# Reading a Binder Interface, One Change at a Time

The target is a nucleotidyltransferase domain-containing protein from Hyphomicrobiaceae. The binder is a minibinder of 92 residues, built mostly from helices.

Target sequence: MQRADVMHLIKKLEPSIRALGASSVYLFGSTARDEASESSDVDILVDRAAPERLGFPEFFELEELLETALGVDIDLVTREALHPVLKAEIEQTAIRVL
Starting design: SLEDIKKFFEEIIEDLEKISDDFSEELNEIKEELEELDEEGASEEAWMDLGFPLLNLARQIKKFSKGDDAEKVEDIIEKLKRKLLKFFEKKN

In silico complex, binder last:
């Protein structure tokens, strides 16, 4: 799936994403570089609107919402849970969608 | 219970360690945080906050795994997701 198509679909979902407790959404990985194959997982970073928002029920509901809309598997991560392996890549390559 | 969550996270970490040498330092960091939360008698919210790094790391391990190892990690990820939902399902 092309990066532009992913960004468009995510932007359409903005009200639902915010209602679940997310504030910002970023693409990273192969989709952000526009190098993804049709079967590639889409890597998404989400920020919480507040520390107590977006618990596991909302997080997995958001993941399912995105998977349904995009028609591909989603790897959803939160910023506070990033380990050093991902941090450098994300800080240098992530593209903000919301 | 929080002891059930701790035991489950320890199991997940051990299973991932069997598959990945490349992330052993990161897994050990989560293991150390797990012991700190246990020693502190930490709140349910603190245990939930540890669940997110563990899930993210498991997904990273999947991305670097191939064949049967990738399938094993996917099974571990699904088990982790189900237990996280079950342990924290009563959040309002």
């Amino acid at each position: 799936m092309q990066r532009a198509d992913v960004m468009h679909l995510i932007k359409k979902l903005e009200p639902s994403i915010r209602a679940l407790g997310a504030s910002s959404v970023y693409l990273f990985g192969s989709t952000a570089r526009d190098e993804a194959s049709e079967s590639s997982d889409v890597d998404i970073l989400v920020d919480r609107a507040a520390p107590e928002r977006l618990g596991f029920p909302e997080f997995f509901e958001l993941e399912e919402l995105l998977e349904t809309a995009l028609g591909v598997d989603i790897d959803l991560v939160t910023r506070e849970a990033l380990h050093p392996v991902l941090k450098a890549e994300i800080e240098q390559t992530a593209i903000r969608v919301l | 219970s929080l002891e059930d969550i701790k035991k489950f996270f320890e199991e997940i970490i051990e299973d991932l360690e069997k598959i990945s040498d490349d992330f052993s330092e990161e897994l050990n960091e989560i293991k150390e945080e797990l012991e700190e939360l246990d020693e502190e008698g930490a709140s349910e919210e603190a245990w939930m906050d540890l669940g997110f790094p563990l899930l993210n790391l498991a997904r990273q391990i999947k991305k670097f795994s191939k064949g049967d190892d990738a399938e094993k990690v996917e099974d571990i990820i699904e088990k982790l997701k189900r237990k996280l939902l079950k342990f924290f399902e009563k959040k309002n």

Nothing here was tested at the bench: the structures, and every effect on binding, are a model's predictions.

The starting design lays its third and fourth helices over a greasy patch on the target. From helix 3, binder Met48, Phe52 and Leu55 reach target Phe56, Phe59 and Phe60. From helix 4, Leu84 and Leu85 cover the same patch, and Phe88, in the loop beyond, rests against Phe56. Around this core the target is largely acidic, and binder Arg59, Lys62, Lys63 and Lys81 form salt bridges with target Asp41, Asp43, Glu63 and Asp75. One contact looks awkward: binder Asp49 sits near target Glu80, which has the same charge.

Each mutant below is made from the current lead, the best design so far, and replaces it only if it is predicted to bind better. Try to answer each question before reading on.

## 1. Arginine 59 to lysine, phenylalanine 88 to leucine

Binder Arg59, in helix 3, forms salt bridges with target Glu63 and Asp75, and its side chain hydrogen-bonds to the backbone of Leu76. Binder Phe88 lies against target Phe56. Which better describes the mutant with both changes: a stronger binder than the current lead, or a weaker one?

Prediction: Neither; it binds about equally well, and the lead stays as it is. Lys59 keeps both salt bridges, while Leu88 moves from Phe56 to Pro57. Each change probably preserves what matters most, a positive charge at 59 and a greasy side chain at 88.

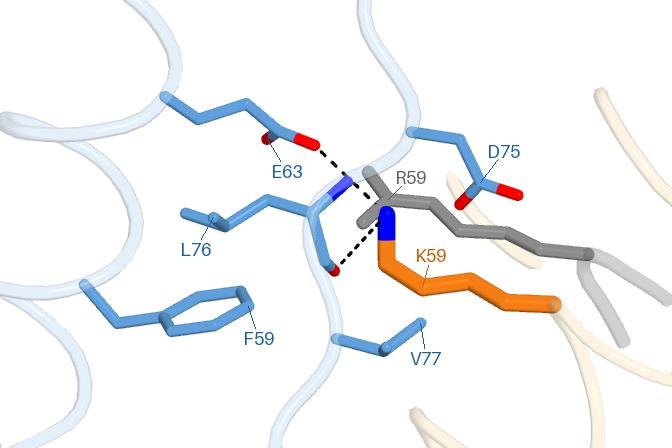
Arginine 59 to lysine, with the old side chain in gray, the new one in orange, and the target's Phe59, Glu63, Asp75, Leu76 and Val77 in blue. Throughout, dashed lines are the polar contacts of just the one model drawn; the description keeps to bonds found in a majority of the models.

## 2. Leucine 84 to methionine, asparagine 92 to tyrosine

Binder Leu84, in helix 4, covers target Phe56 and Phe60. Asn92, at the chain's end, only grazes target Glu58. Predict the consequence of making both changes for target engagement.

Prediction: Probably no change in engagement, so the lead is kept. Met84 holds the same two phenylalanines, and Tyr92 finds no lasting contact. Methionine is also large and nonpolar, which likely explains why it is tolerated.

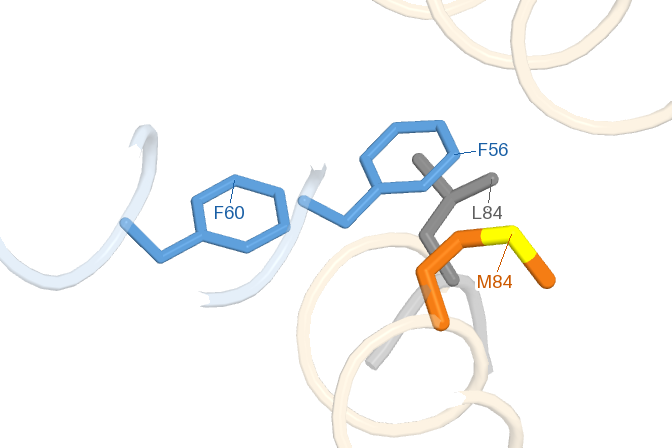
Leucine 84 to methionine, shown with target Phe56 and Phe60.

## 3. Lysine 81 to arginine, leucine 84 to lysine

Both residues are in helix 4. Binder Lys81 lies along target Phe60 and forms a salt bridge with Glu63; Leu84 rests on Phe56 and Phe60. Classify this mutant as affinity-enhancing, affinity-reducing, or neutral toward the target.

Prediction: Affinity-reducing, by a wide margin; the lead is unchanged. The model cannot place this mutant reliably, so there are no new contacts to read. Arginine preserves the charge at 81, so the likelier culprit is a charged lysine at 84 facing two phenylalanines, though the pair is not separated.

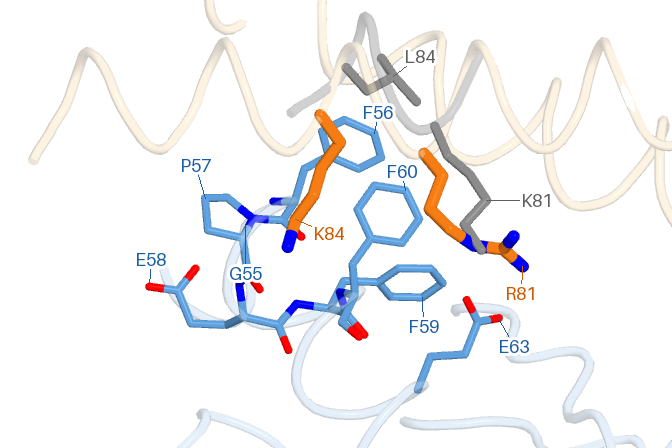
Leucine 84 to lysine and lysine 81 to arginine, laid onto the earlier design's pose, near target Gly55, Phe56, Pro57, Glu58, Phe59, Phe60 and Glu63.

## 4. Phenylalanine 64 to asparagine

Binder Phe64, late in helix 3, has no steady contact with the target. Does changing it to asparagine reduce the binder's affinity?

Prediction: No, it raises it, and this mutant becomes the current lead. Asn64 does not touch the target either. Elsewhere, binder Asn56 shifts from target Val77 to Ala81, and Arg59 loses its salt bridge with Asp75. These contacts do not explain the gain.

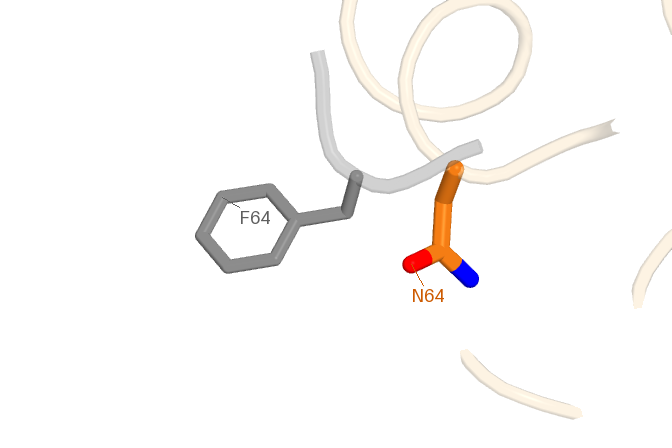
Phenylalanine 64 to asparagine, with no target residue close enough to be drawn.

## 5. Asparagine 56 to histidine, lysine 91 to glutamine

In the current lead, binder Asn56, in helix 3, sits against target Ala81. Lys91, in the final loop, has no steady contact. If we make both changes, do we lose affinity?

Prediction: No, affinity is kept, and the lead does not move. His56 touches Val77 as well as Ala81, while Gln91 still reaches nothing. The extra contact brings no predicted benefit in this mutant.

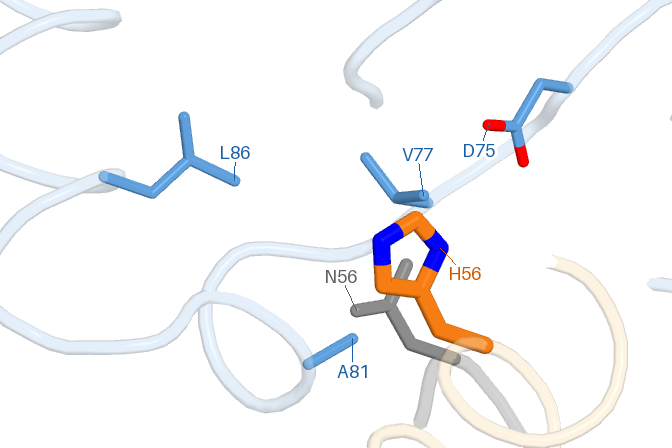
Asparagine 56 to histidine, shown with target Asp75, Val77, Ala81 and Leu86.

## 6. Glutamate 45 to proline, glutamate 89 to proline

Binder Glu45, at the start of helix 3, sits close to target Glu52, and the two are both negative. Glu89, in the final loop, just reaches target Pro57. Does this pair of changes give the binder better affinity than the current lead has?

Prediction: Yes, better affinity; both prolines are carried forward. Pro45 makes no steady contact, and Pro89 still only grazes Pro57. Nearby, Leu85 gains Phe56, and Lys90 gains Pro57 and a salt bridge with Glu61. Removing negative charge near an acidic target surface may help, but the two changes are not separated.

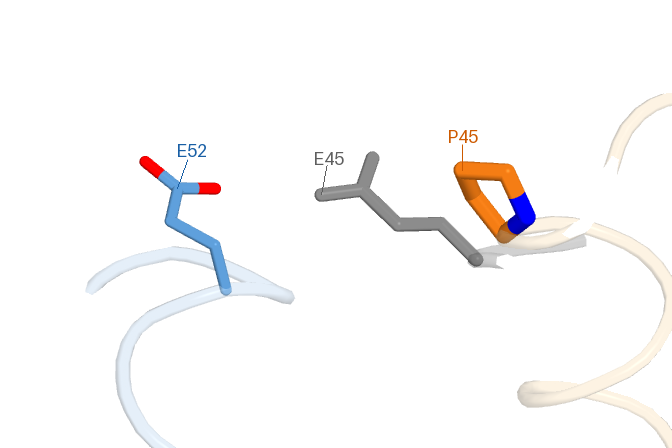
Glutamate 45 to proline, shown with target Glu52.

## 7. Lysine 91 to glutamine

This change returns, now by itself. Binder Lys91 still has no steady contact with the target. Which better describes the mutant: a stronger binder than the current lead, or a weaker one?

Prediction: Neither; the two are about equal, and the lead stands. Gln91 also touches nothing, which fits a position out of the target's reach.

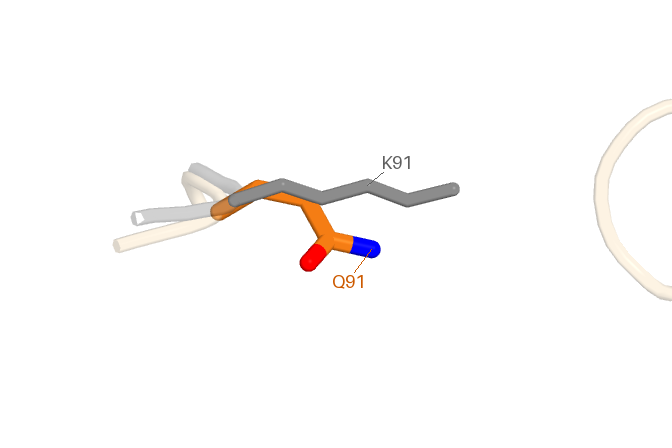
Lysine 91 to glutamine, with no target residue close enough to be drawn.

## 8. Asparagine 56 to tryptophan, lysine 81 to tryptophan

Binder Asn56 sits against target Ala81, and binder Lys81 against target Phe60. Predict the consequence of two tryptophans here for target engagement.

Prediction: Probably weaker engagement, so the lead is kept. Yet Trp56 reaches Val77, Ala81 and Leu86, Trp81 keeps Phe60, and Met48 gains Gly55. The contacts do not explain the loss, and neither change can be singled out.

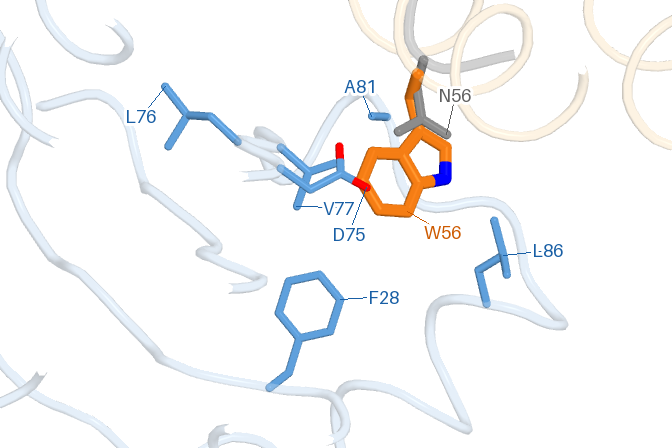
Asparagine 56 to tryptophan, shown with target Phe28, Asp75, Leu76, Val77, Ala81 and Leu86.

## 9. Phenylalanine 52 to tyrosine, leucine 84 to methionine

Binder Phe52, in the middle of helix 3, touches target Arg48, Phe56, Phe59 and Thr78. Leu84 rests on Phe56. Classify this mutant as affinity-enhancing, affinity-reducing, or neutral toward the target.

Prediction: Affinity-reducing; the lead is unchanged. Tyr52 keeps all four contacts, and its side chain adds a hydrogen bond to the backbone of Leu54. Met84 touches both Phe56 and Phe60. Methionine 84 was neutral in an earlier pairing, so suspicion falls on tyrosine's added polar group in a greasy setting, without proof.

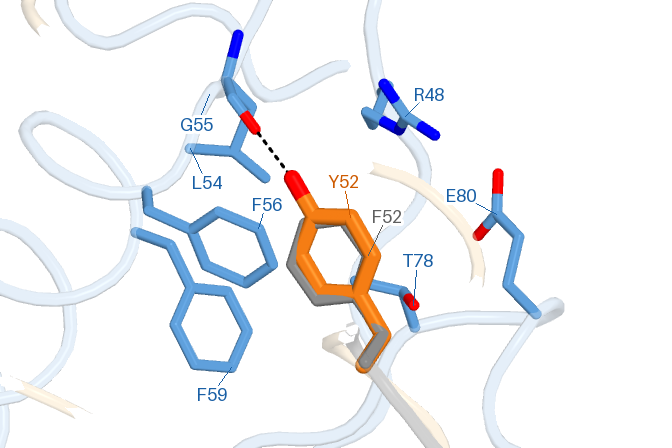
Phenylalanine 52 to tyrosine, shown with target Arg48, Leu54, Gly55, Phe56, Phe59, Thr78 and Glu80.

## 10. Glutamate 33 to arginine, asparagine 56 to histidine

Binder Glu33, in helix 2, is out of contact with the target. Asn56 sits against target Ala81. Does this pair of changes reduce the binder's affinity?

Prediction: No, it raises it, and both changes enter the current lead. Arg33 touches nothing. His56 contacts Val77 and Ala81 and hydrogen-bonds with Asp75. That polar contact may contribute, but histidine 56 was neutral alongside glutamine 91, so the source of the gain stays open.

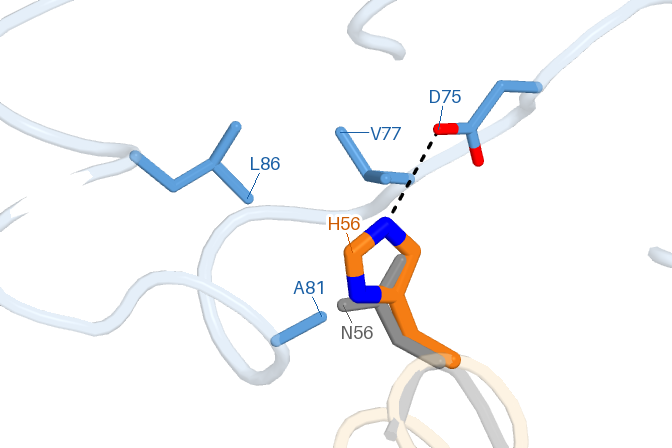
Asparagine 56 to histidine in the newer lead, shown with target Asp75, Val77, Ala81 and Leu86.

## 11. Leucine 55 to phenylalanine, phenylalanine 88 to proline

Binder Leu55, in helix 3, covers target Phe59 and Phe60. Phe88 lies against target Phe56. If we make both changes, do we lose affinity?

Prediction: Yes, affinity falls a long way, and the lead stays put. Phe55 keeps both its partners, but Pro88 loses Phe56 and only skims Pro57. Leu85 also loses Phe56, and Lys90 loses Pro57. The smaller side chain at 88 may give up needed greasy contact, though the pair is not separated.

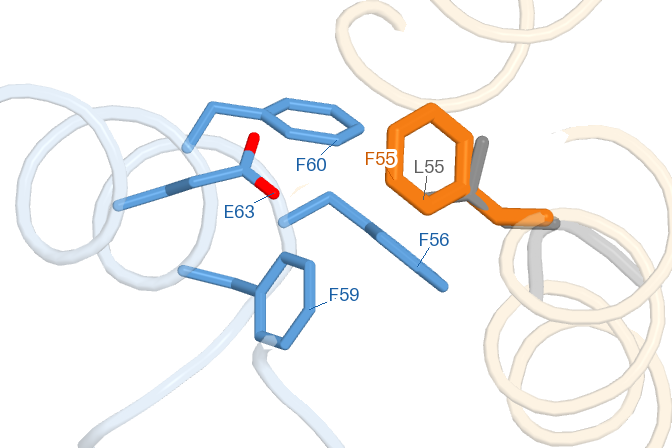
Leucine 55 to phenylalanine, shown with target Phe56, Phe59, Phe60 and Glu63.

## 12. Phenylalanine 52 to lysine, phenylalanine 88 to leucine

Binder Phe52 now touches target Arg48, Phe56, Phe59, Thr78 and Glu80, and Phe88 still rests on Phe56. Does this mutant have better affinity for the target than the current lead?

Prediction: No, much poorer affinity; the lead is kept. No reliable placement emerges, so new contacts cannot be read. Leucine 88 was tolerated in the first mutant, which points to lysine 52, a positive charge set among phenylalanines and beside target Arg48.

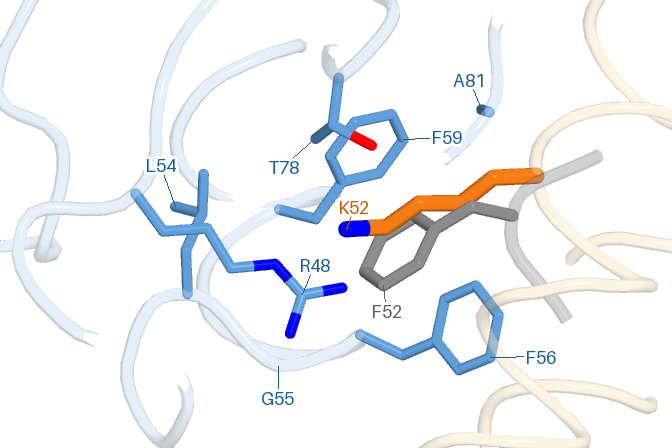
Phenylalanine 52 to lysine, shown with target Arg48, Leu54, Gly55, Phe56, Phe59, Thr78 and Ala81.

## 13. Aspartate 49 to asparagine

Binder Asp49, in helix 3, forms a salt bridge with target Arg48 but also lies against the like-charged Glu80. Which better describes the mutant: a stronger binder than the current lead, or a weaker one?

Prediction: Neither; binding is about equal, and the lead remains. Asn49 loses the salt bridge and merely brushes Glu80, and His56 loses its hydrogen bond with Asp75. Losing an attraction and a repulsion together may roughly cancel out.

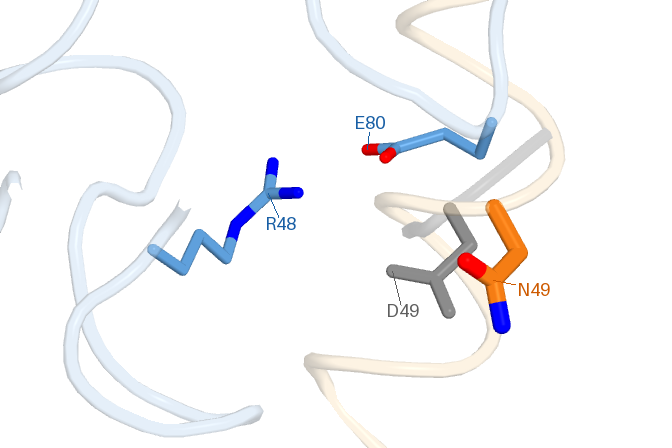
Aspartate 49 to asparagine, shown with target Arg48 and Glu80.

## 14. Glycine 51 to phenylalanine, leucine 84 to isoleucine

Binder Gly51, in helix 3, just grazes target Phe56, on which Leu84 also rests. Predict the consequence of both changes for target engagement.

Prediction: Probably weaker engagement; the lead is unchanged. Phe51 and Ile84 each touch Phe56 and Phe60, but Asp49 loses its salt bridge with Arg48 and Phe52 loses Thr78. Bulk at 51 may disturb its neighbors, though isoleucine 84 could share the blame.

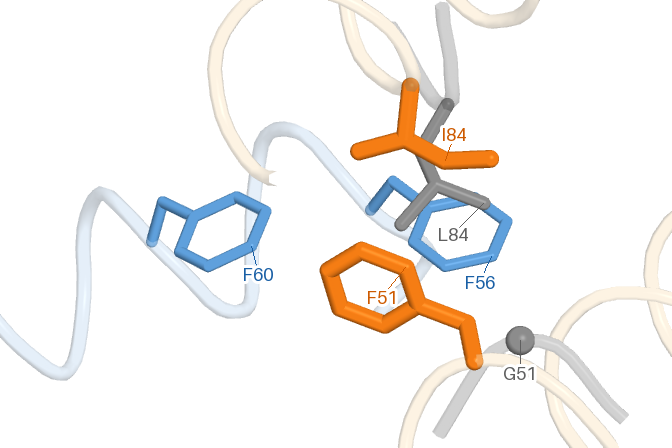
Leucine 84 to isoleucine and glycine 51 to phenylalanine, shown with target Phe56 and Phe60.

## 15. Proline 53 to valine

Binder Pro53, in helix 3, sits against target Glu80 and Ala81. Classify the valine mutant as affinity-enhancing, affinity-reducing, or neutral toward the target.

Prediction: Neutral, so the lead is kept. Val53 holds Ala81 but gives up Glu80. Valine is likewise small and nonpolar, which probably suits this spot about as well.

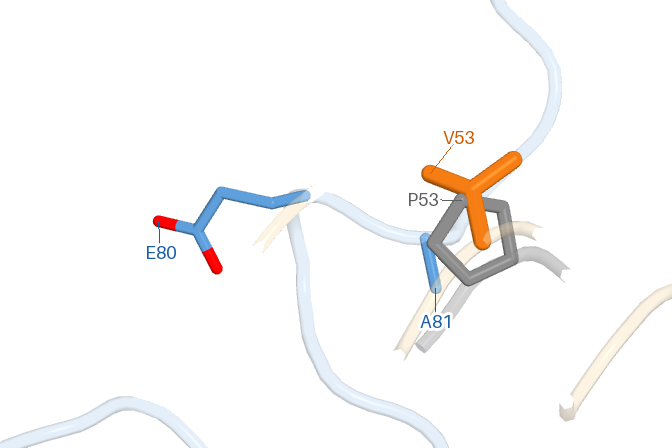
Proline 53 to valine, shown with target Glu80 and Ala81.

## 16. Glutamate 3 to lysine, lysine 90 to arginine

Binder Glu3, in helix 1, does not contact the target. Lys90, in the final loop, lies against target Pro57 and Glu58 and forms a salt bridge with Glu61. Does this pair of changes reduce the binder's affinity?

Prediction: No, it raises it, and both changes join the current lead. Lys3 touches nothing. Arg90 keeps its predecessor's contacts and adds a salt bridge with Glu58. That extra charge pairing is a plausible source of the gain, but lysine 3 is not ruled out.

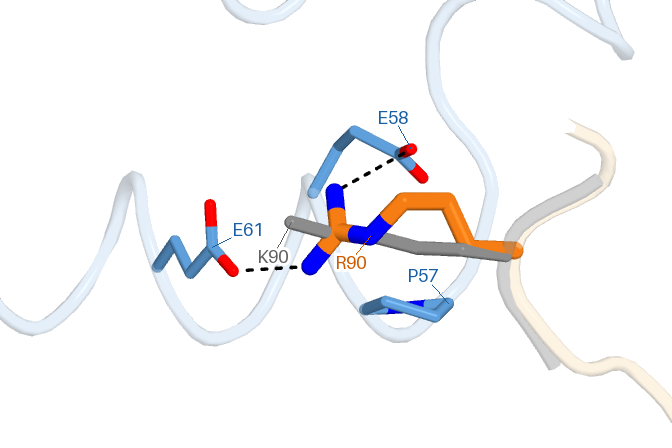
Lysine 90 to arginine, shown with target Pro57, Glu58 and Glu61.

## 17. Glycine 51 to serine, leucine 85 to lysine

Binder Gly51 grazes target Phe56. Leu85, in helix 4, covers Phe56, Pro57 and Phe60. If we make both changes, do we lose affinity?

Prediction: Yes, affinity falls sharply, and the lead stays. Ser51 rests on Phe56, while Lys85 keeps Pro57 and Phe60 but loses Phe56. A charge amid greasy residues is the likelier cause, though serine 51 is not tested alone.

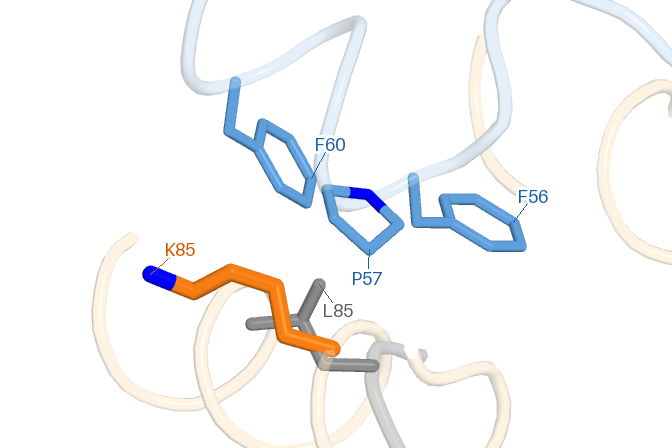
Leucine 85 to lysine, shown with target Phe56, Pro57 and Phe60.

## 18. Leucine 85 to alanine, proline 89 to phenylalanine

Binder Leu85 covers target Phe56, Pro57 and Phe60, and Pro89 just reaches Pro57. Does this mutant have better affinity for the target than the current lead?

Prediction: No, far poorer affinity; the lead is kept. Ala85 retains only Phe60. Phe89 settles on Pro57, while Arg90 loses Pro57 and its salt bridge with Glu58. Alanine is probably too small to cover the patch, but phenylalanine 89 may also contribute.

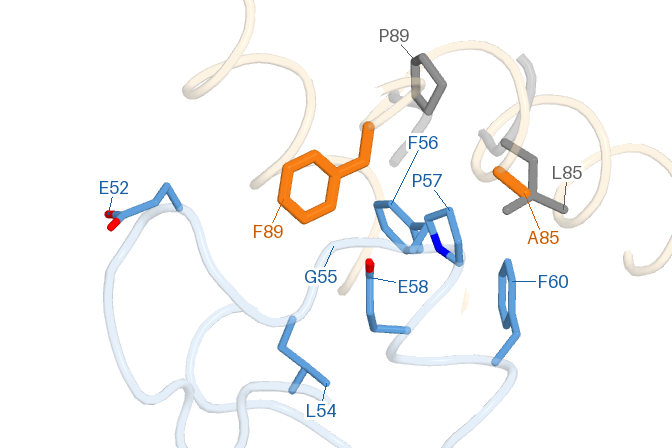
Leucine 85 to alanine and proline 89 to phenylalanine, shown with target Glu52, Leu54, Gly55, Phe56, Pro57, Glu58 and Phe60.

## The final design

The best design overall is the mutant from section 16, predicted to bind far better than the starting design. It carries lysine 3, arginine 33, proline 45, histidine 56, asparagine 64, proline 89 and arginine 90.

Final design: SLKDIKKFFEEIIEDLEKISDDFSEELNEIKERLEELDEEGASEPAWMDLGFPLLHLARQIKKNSKGDDAEKVEDIIEKLKRKLLKFFPRKN

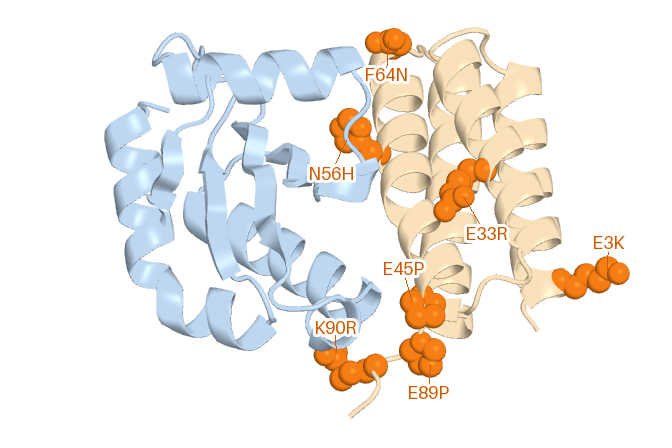
The whole final complex, with the target in pale blue, the binder in pale orange, and the side chains that differ from the start as orange spheres.

## What this target wants from a binder

The predictions favor a greasy core over target Phe56, Pro57, Phe59 and Phe60. Binder position 52 is best left as phenylalanine: the tyrosine mutant is weaker and the lysine mutant far weaker, each with a second change present. Position 85 favors a large nonpolar side chain, since the lysine and alanine mutants both fall far. Position 84 accepts methionine in one pairing, while lysine appears in a severe failure. Position 88 tolerates leucine once; proline there is doubtful.

Around the core, the target's acidic residues favor positive partners. Arginine or lysine serves at 59, and arginine at 90 is a promising choice. Histidine at 56 is at least acceptable and may help through Asp75. Positions 49 and 53 are more forgiving, accepting asparagine and valine respectively.

What to avoid, on these predictions, is charge inside the greasy core, lost bulk at 85 and, more tentatively, added bulk at 51 or 56. More contacts do not guarantee a better prediction, as the tryptophan mutant shows. And asparagine 64 improves the prediction without touching the target, for reasons the contacts leave open.